# Nanobody substitutions against an XRE-family HTH domain

The starting design was a nanobody (VHH) modelled against the XRE-family helix-turn-helix domain of a DNA-binding transcriptional regulator from Tissierellia. Its CDR1 and CDR2 lay on a largely hydrophobic helical surface, while CDR3 reached toward the target's N-terminal strand.

Target sequence: MEKIKLGQTIKKYRIKKGITIRELSQTTSISTGFIGDIEANRSRPSYENLVKLVQALDIPIEDIFTTNK

Starting design: QWQLVESGGGLVQAGGSLRLSCTASGFSLSFLVVGWYRQTAGNEREWVAFILSESIIDYADSVKGRFTISRDNAKNTVYLQMNSLKPEDTAVYYCAALDLSTFLMSWGQGTPVTVSS

Predicted structure:
Amino acid sequence: MEKIKLGQTIKKYRIKKGITIRELSQTTSISTGFIGDIEANRSRPSYENLVKLVQALDIPIEDIFTTNK
Amino acid sequence: QWQLVESGGGLVQAGGSLRLSCTASGFSLSFLVVGWYRQTAGNEREWVAFILSESIIDYADSVKGRFTISRDNAKNTVYLQMNSLKPEDTAVYYCAALDLSTFLMSWGQGTPVTVSS
């Protein structure tokens, strides 16, 4: 089974959109600490939080399935 | 024993339709990211459609307007309705699911689809 680097993808799209963790927190109602943990791959988002992050950052679902080389 | 099992593949004439099913046993497809890939001999698997929620669905450009992905959580099943099939759609179709609690992907064994002209 392949492992997914979801936090790297979330951070990539947040930076691409030009917003801070604080701004993303305001949009998603996810705490800034938890967003930081998610982006660093220290924590995993719930399904509901993943939906919010994908919608807020316009993440293509295909990029969620991206694996590291 | 956790499995994804694809079904519904077969031989169909161009312009026809098939409905593929991906049923999970041993784990729930609720709250997972689920998708369909396809592969022809000698080529890499290519993504076809993904579903995160009823309102968050993506399709590859080559299948938009012809294929529809949906999920039935009560049956623990994801469907791919394939309409207006073309010979180019001939491939082995694989279901894949991403488990958010582990970040591991599960793959099915594949179901072959042949579209004859």
């Amino acid at each position: 089974m392949e492992k997914i680097k979801l936090g790297q993808t979330i951070k990539k799209y947040r930076i691409k959109k030009g917003i801070t963790i604080r701004e993303l927190s305001q949009t998603t109602s996810i705490s800034t600490g938890f967003i930081g943990d998610i982006e660093a791959n220290r924590s995993r988002p719930s399904y509901e939080n993943l939906v919010k992050l994908v919608q807020a950052l316009d993440i293509p679902i295909e990029d969620i399935f991206t694996t590291n080389k | 024993q956790w499995q994804l099992v694809e079904s519904g593949g077969g031989l169909v004439q161009a312009g026809g339709s098939l409905r593929l099913s991906c049923t999970a046993s041993g784990f729930s497809l609720s709250f997972l990211v689920v998708g369909w890939y396809r592969q022809t001999a000698g080529n890499e698997r290519e993504w076809v459609a993904f579903i995160l929620s009823e309102s968050i669905i993506d399709y590859a450009d080559s299948v938009k307007g012809r294929f529809t992905i949906s999920r039935d959580n009560a049956k623990n099943t994801v469907y791919l309705q394939m309409n207006s099939l073309k010979p180019e759609d001939t491939a082995v179709y694989y279901c894949a699911a991403l488990d958010l609690s582990t970040f591991l992907m599960s793959w099915g064994q594949g179901t072959p689809v042949t579209v004859s002209s």

Numbering is sequential along each chain and follows no antibody scheme. The binder's Phe50, Leu52 and Ile56 covered target Tyr47, Val51, Val54, Ile61 and Phe65, and binder Val33, Leu98 and Met105 also gathered around Phe65. Every effect on binding described here, like every structure, came from computation rather than experiment.

## Gly103

The first mutant had glycine in place of Phe103, a CDR3 residue that had rested against target Ile4, Leu6 and Arg44. It ranked higher and became the working design. Gly103 gave up that packing but formed a backbone-to-backbone hydrogen bond with target Ile4. Removing the bulky ring probably let the two main chains approach.

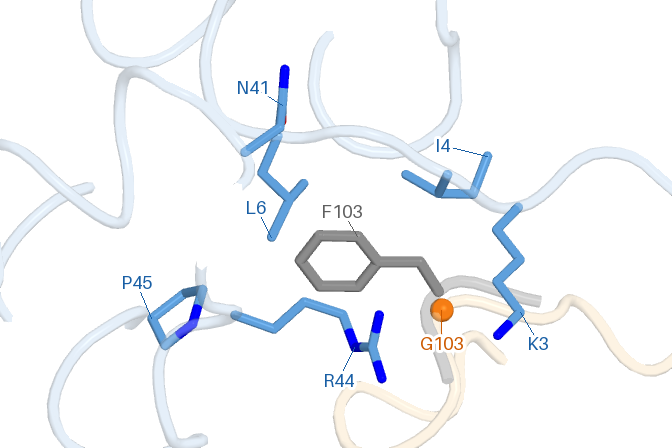
Glycine (orange) in place of Phe103 (gray), with target residues including Ile4, Leu6 and Arg44 in blue. Here and below, any dashes link polar atoms that lie close in one sampled model; the description keeps to bonds found in a majority of the models.

## Trp101

Tryptophan in place of Ser101 changed a CDR3 residue that had a backbone hydrogen bond to target Arg44. The substitution was predicted to impair binding. No reliable pose emerged, so crowding by the large indole is only a possible explanation.

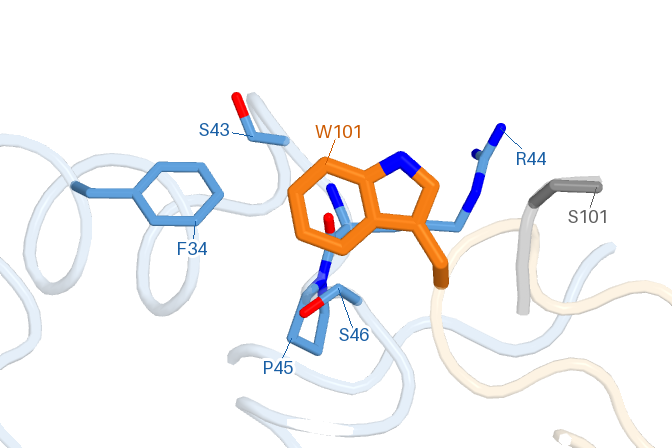
Tryptophan in place of Ser101, overlaid on the earlier pose near target Arg44 and Pro45.

## His31, Asn50, Ile52 and Glu58

This mutant carried histidine in place of Phe31, asparagine in place of Phe50, isoleucine in place of Leu52 and glutamate in place of Asp58. These CDR1 and CDR2 residues had spanned the target from Tyr47 to Phe65. It ranked far lower and could not be placed with confidence. Polar asparagine may have suited target Ile61 and Phe65 poorly, although its effect was not isolated.

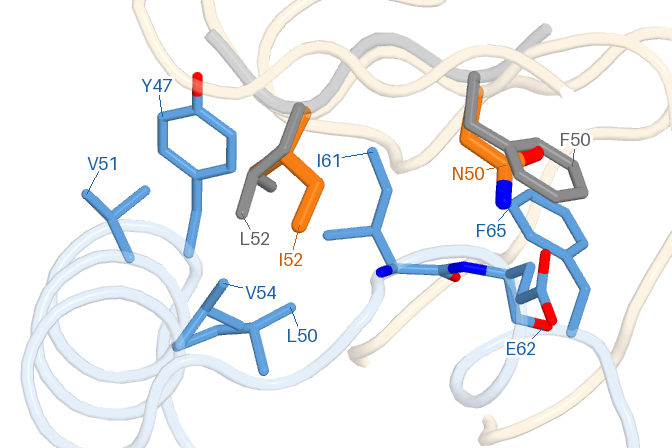
Binder substitutions Ile52 and Asn50, with target Tyr47, Ile61 and Phe65.

## Met31 and Leu56

Methionine went in place of Phe31, which had touched target Tyr47, and leucine in place of Ile56, which had met target Val54, Gln55 and Ile61. Predicted binding was essentially unchanged, and the working design stayed. Met31 still touched Tyr47, while Leu56 traded Ile61 for target Val51, suggesting a roughly even exchange of hydrophobic contacts.

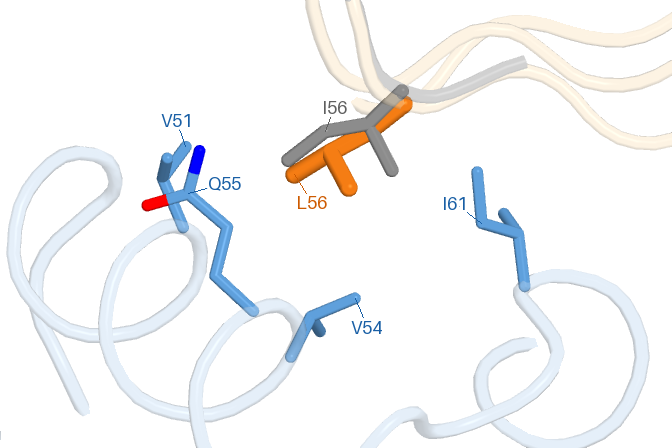
Leucine in place of Ile56, beside target Val51, Val54, Gln55 and Ile61.

## Tyr50, His100, Glu102 and Tyr103

Tyrosine in place of Phe50 came with histidine in place of Leu100, glutamate in place of Thr102 and tyrosine in place of Gly103. Phe50 had covered target Ile61, Glu62 and Phe65, and the CDR3 residues had reached target Ile4, Arg44, Tyr47 and Leu50. The mutant was a much poorer predicted binder. Its pose was uncertain, but added polarity at hydrophobic contacts and a ring back at 103 were plausible costs.

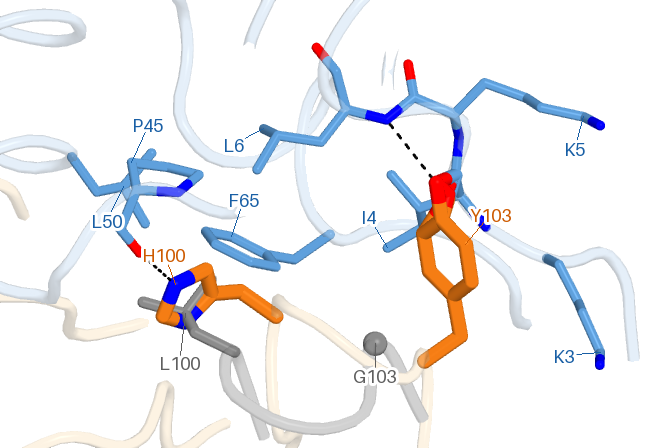
Binder substitutions His100 and Tyr103, with target Ile4, Leu6 and Leu50.

## Arg31 and Arg58

Arginine was put in place of both Phe31, which lay on target Tyr47, and Asp58, which hydrogen-bonded to the backbone of target Ile61. The pair was expected to enhance affinity and was carried forward.

Arg31 kept the Tyr47 contact and added a salt bridge to target Glu48. Arg58 lay along Ile61 and formed a salt bridge with target Glu62, which lost its hydrogen bond to framework Trp47. Binder Leu52 also reached Ile61. Long, positive side chains probably suited the acidic edges of this hydrophobic patch, though neither arginine could be credited separately.

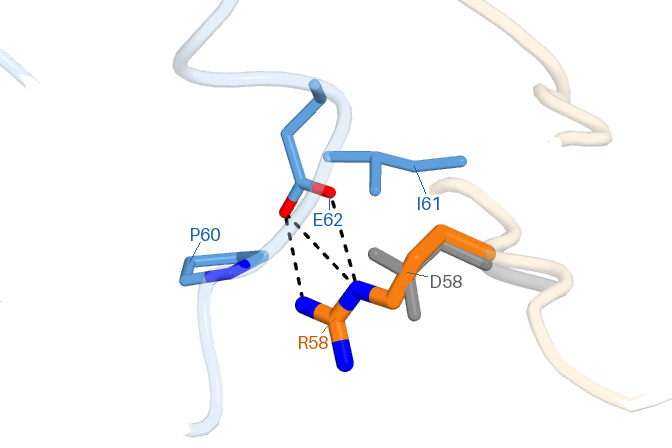
Arginine in place of Asp58, near target Pro60, Ile61 and Glu62.

## Met31, Asp32, Lys58 and Asp103

Methionine in place of Arg31 and lysine in place of Arg58 altered the partners of target Glu48 and Glu62. Aspartate also went in place of Leu32, which grazed target Tyr47, and Gly103, which bonded to target Ile4. This mutant came out far behind in the prediction.

Lys58 kept its salt bridge, and Asp103 kept the backbone bond while pairing with target Arg44. However, the Glu48 bridge disappeared and Asp32 found no steady partner. These mixed changes did not readily explain so large a drop.

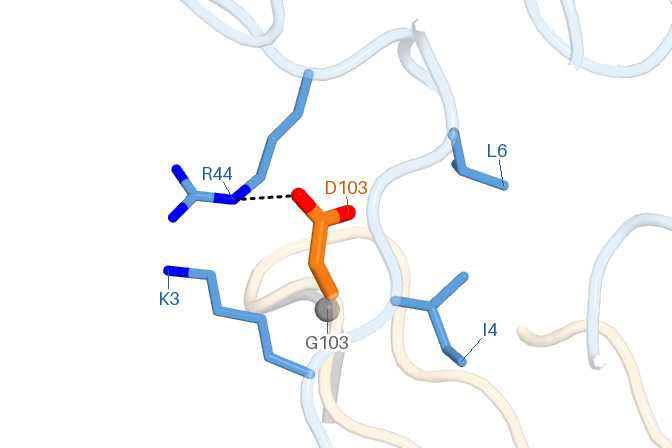
Aspartate in place of Gly103, with target Lys3, Ile4 and Arg44.

## Asn33 and Gln103

Asparagine in place of Val33, a CDR1 contact of target Phe65, was paired with glutamine in place of Gly103, the backbone partner of target Ile4. The mutant ranked lower. Gln103 retained that bond and added another to the backbone of target Leu6. Asn33 still met Phe65, where a polar amide may have served less well than valine.

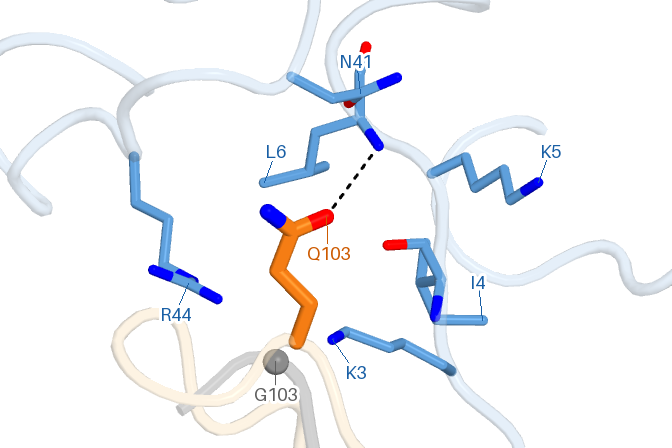
Glutamine in place of Gly103, with target Ile4, Leu6 and Arg44.

## Leu56

Leucine in place of Ile56 was next tried alone, where isoleucine had touched target Val51, Val54, Gln55 and Ile61. It was expected to reduce affinity. Leu56 lost the Ile61 contact, perhaps because leucine branches farther from the backbone. The earlier neutral result alongside Met31 suggested that the cost depended on the rest of the design.

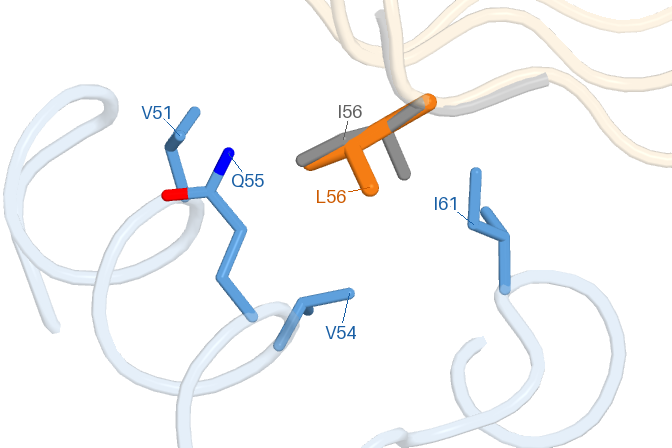
Leucine in place of Ile56, among target Val51, Val54, Gln55 and Ile61.

## Met52, Leu56, Thr58 and Trp103

CDR2 received methionine in place of Leu52, leucine in place of Ile56 and threonine in place of Arg58, all previously touching target Ile61. Tryptophan went in place of Gly103, opposite target Ile4. The combination was predicted to impair binding severely. None of the new CDR2 residues reached Ile61, the salt bridge to target Glu62 became a hydrogen bond, and Trp103 met Ile4 without the backbone bond. Any of these losses could have contributed.

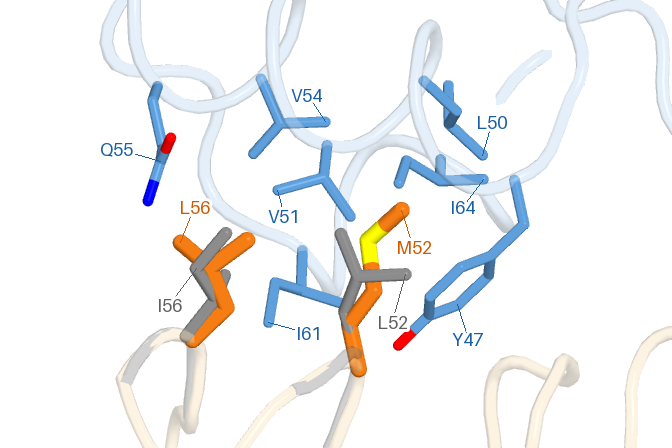
Binder substitutions Met52 and Leu56, with target Tyr47, Val54 and Ile61.

## His31 and Gln103

Histidine in place of Arg31 changed the contact with target Tyr47 and Glu48, and glutamine in place of Gly103 changed the partner of target Ile4. The result was a poorer predicted binder. Gln103 again bonded to the target backbone at Ile4 and Leu6. His31 stayed on Tyr47 but lacked the salt bridge, a possible cost of a shorter, mostly uncharged side chain.

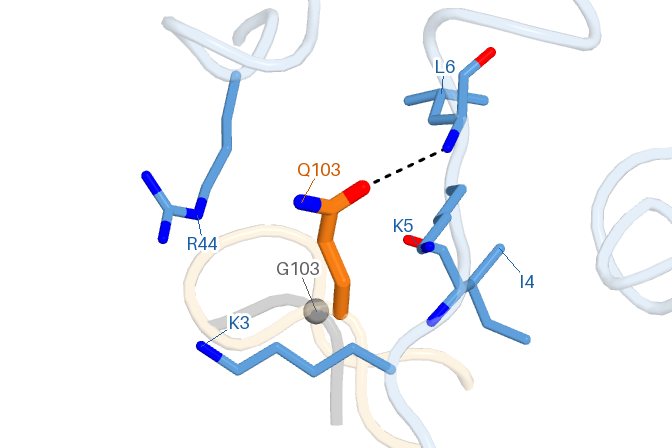
Glutamine in place of Gly103, near target Lys3, Ile4 and Leu6.

## Tyr58 and Val103

Tyrosine went in place of Arg58, which paired with target Glu62, and valine in place of Gly103, which bonded to target Ile4. The mutant ranked far lower. Val103 kept the bond, and binder Met105 and Trp107 gained hydrogen bonds to target Glu2. However, the Glu62 bridge vanished and binder Leu52 left target Tyr47 and Leu50. The nanobody may have shifted toward the strand at the expense of the helices.

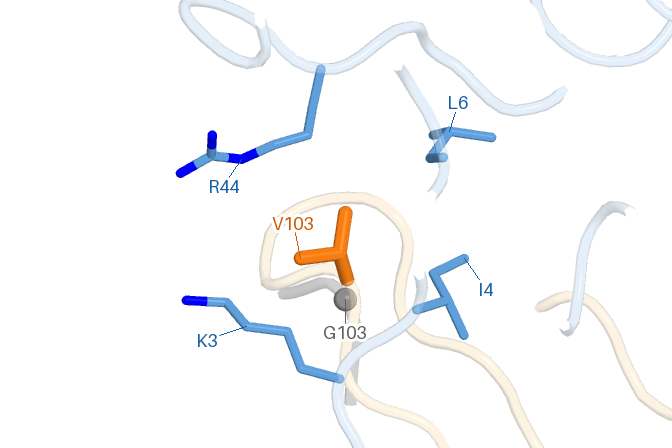
Valine in place of Gly103, with target Lys3, Ile4, Leu6 and Arg44.

## Trp50, Tyr51, Met53 and Lys102

Tryptophan in place of Phe50 accompanied tyrosine in place of Ile51, methionine in place of Ser53 and lysine in place of Thr102. Only Phe50 had made substantial contact, with target Ile61, Glu62 and Phe65. The set was expected to reduce affinity sharply. No dependable pose was found, though the larger residues might have overcrowded CDR2.

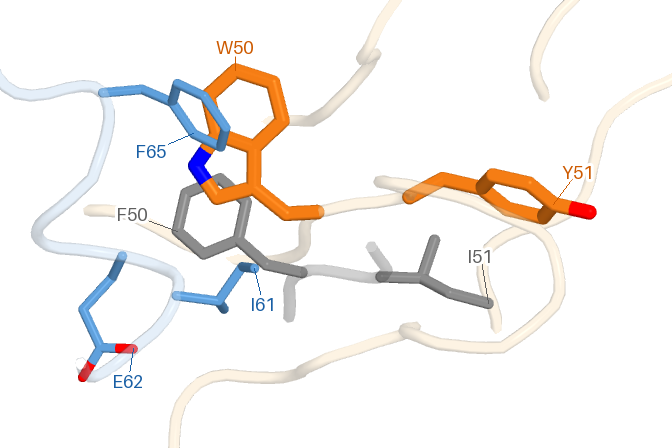
Binder substitutions Trp50 and Tyr51, with target Ile61, Glu62 and Phe65.

## Ile50, Val58, Trp100 and Glu103

Isoleucine in place of Phe50 and valine in place of Arg58 altered contacts with target Ile61 and Glu62. Tryptophan went in place of Leu100, which lay on target Tyr47 and Leu50, and glutamate in place of Gly103, opposite target Ile4. This mutant came out behind in the prediction.

Trp100 left Tyr47 while reaching target Leu6, Pro45 and Ile64, and Glu103 formed a salt bridge with target Arg44. Those gains apparently failed to offset losses that included the Glu62 bridge and the Ile4 backbone bond.

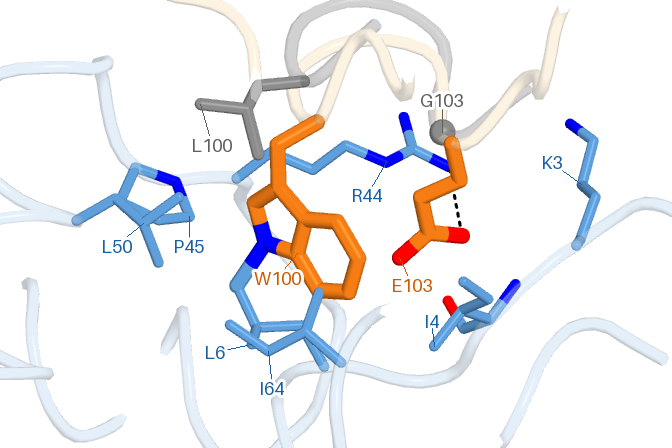
Binder substitutions Trp100 and Glu103, with target Leu6, Arg44 and Leu50.

## Tyr33, Val52, Glu102 and Gly104

Tyrosine in place of Val33 and valine in place of Leu52 changed residues facing target Phe65 and Tyr47, respectively. Glutamate in place of Thr102 and glycine in place of Leu104 changed neighbours of target Lys3. Together they made a much poorer predicted binder, with no trustworthy pose. Shrinking both leucines may have removed useful hydrophobic packing.

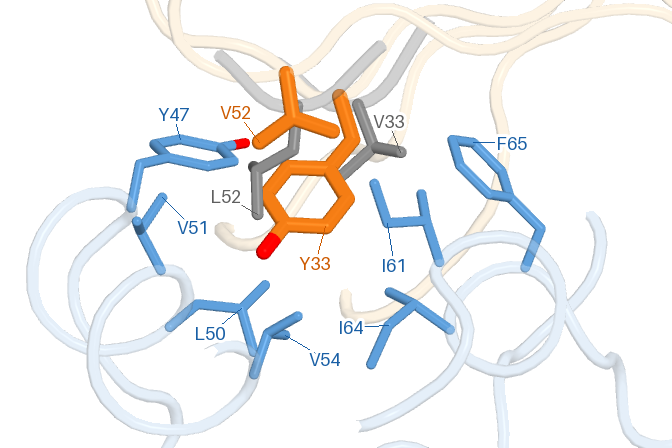
Binder substitutions Tyr33 and Val52, with target Tyr47, Val54 and Phe65.

## Tyr52 and Val100

Tyrosine in place of Leu52 was combined with valine in place of Leu100. Both leucines had rested on target Tyr47 and Leu50. The mutant ranked far lower, and its placement was unresolved. Tyrosine may have been too large for this surface, valine too short, or both.

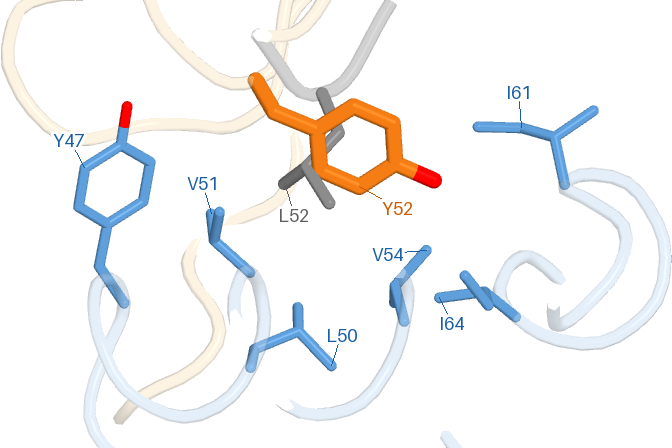
Tyrosine in place of Leu52, with target Tyr47, Leu50 and Val54.

## Ile31, His58, Glu102 and Arg103

Isoleucine in place of Arg31 and histidine in place of Arg58 replaced the partners of target Glu48 and Glu62. Beside target Lys3 and Ile4, glutamate went in place of Thr102 and arginine in place of Gly103. These substitutions were predicted to impair binding greatly. Without a reliable pose, the loss of both salt-bridging arginines was only a plausible cause.

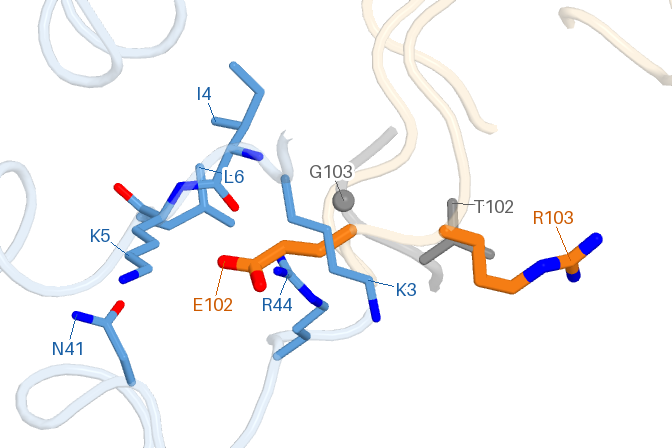
Binder substitutions Arg103 and Glu102, overlaid on the earlier pose near target Lys3, Ile4 and Arg44.

## Tyr33, Leu50, Asp52 and Val100

This mutant had tyrosine in place of Val33, leucine in place of Phe50, aspartate in place of Leu52 and valine in place of Leu100. The first two positions had touched target Phe65, and the others target Tyr47 and Leu50. It fell far behind in the prediction and gave no clear pose. Burying a charge at 52 would probably have been costly, though the other substitutions may also have mattered.

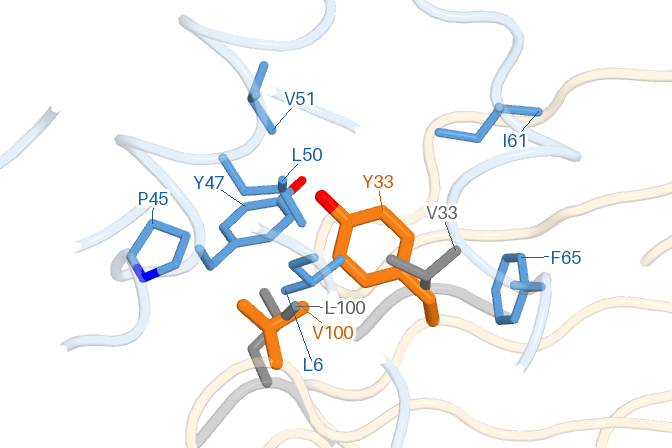
Binder substitutions Val100 and Tyr33, with target Tyr47, Leu50 and Phe65.

## Asn32, Met50, Gln103 and Leu105

Asparagine in place of Leu32 joined methionine in place of Phe50, glutamine in place of Gly103 and leucine in place of Met105. Leu32 had brushed target Tyr47, and Phe50 had covered target Ile61, Glu62 and Phe65. Gly103 had bonded to target Ile4, while Met105 touched Ile4 and Phe65. The mutant was predicted to improve binding and became the working design.

Asn32 remained peripheral, and Met50 preserved the ring's contacts. Gln103 kept the Ile4 bond and lay against target Lys3 and Arg44, while Leu105 added a backbone-to-backbone bond with target Glu2. Binder Tyr37 and Ala96 also reached Phe65. Longer strand pairing and fuller packing probably helped, but no substitution was isolated, and Gln103 had also appeared in lower-ranking mutants.

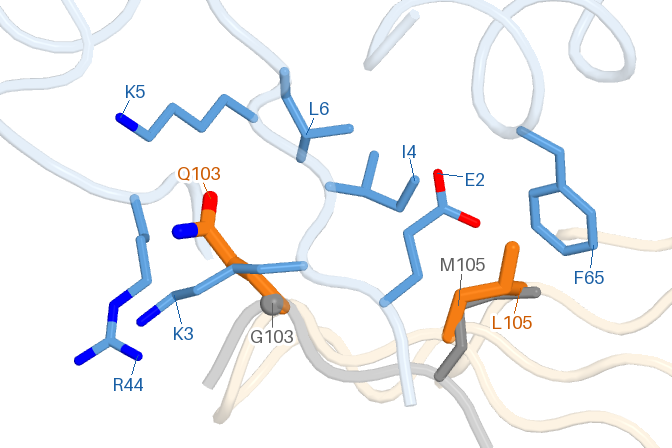
Binder substitutions Gln103 and Leu105, with target Glu2, Ile4, Arg44 and Phe65.

## The resulting design

That last mutant was the best overall, carrying Arg31, Asn32, Met50, Arg58, Gln103 and Leu105. It ranked far higher than the start, with moderate confidence in its predicted interface.

Final sequence: QWQLVESGGGLVQAGGSLRLSCTASGFSLSRNVVGWYRQTAGNEREWVAMILSESIIRYADSVKGRFTISRDNAKNTVYLQMNSLKPEDTAVYYCAALDLSTQLLSWGQGTPVTVSS

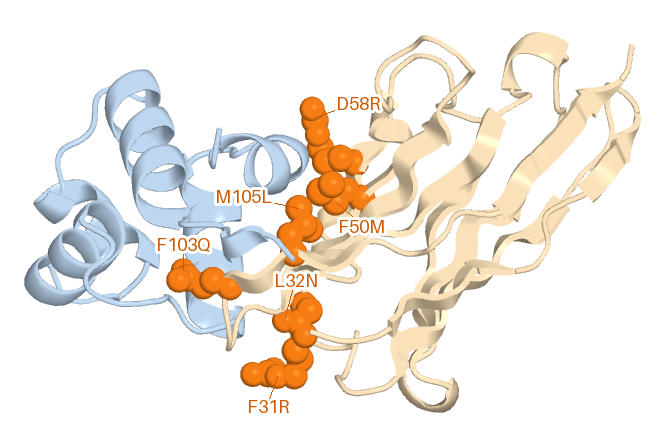
The whole final complex, with the target pale blue, the binder pale orange and side chains that differ from the start as orange spheres.

## What the predictions favored

The predictions favored a hydrophobic centre, with binder Leu52 and Leu100 on target Tyr47 and Leu50, and binder Ile56 reaching target Ile61. Valine at binder position 33 and methionine or phenylalanine at 50 suited target Phe65. At the edge, they favored binder Arg58 beside target Glu62, together with Arg31 on Tyr47, although the bridge to target Glu48 was absent from the final model.

In CDR3, the favored arrangement paired the backbone at 103 and 105 with target Ile4 and Glu2, using glutamine and leucine. Glycine at 103 also supported the Ile4 bond. The changes to avoid, inferred mostly from combined substitutions, were aromatic residues at 101 or 103, polar or differently sized residues in the hydrophobic centre, and removal of either arginine.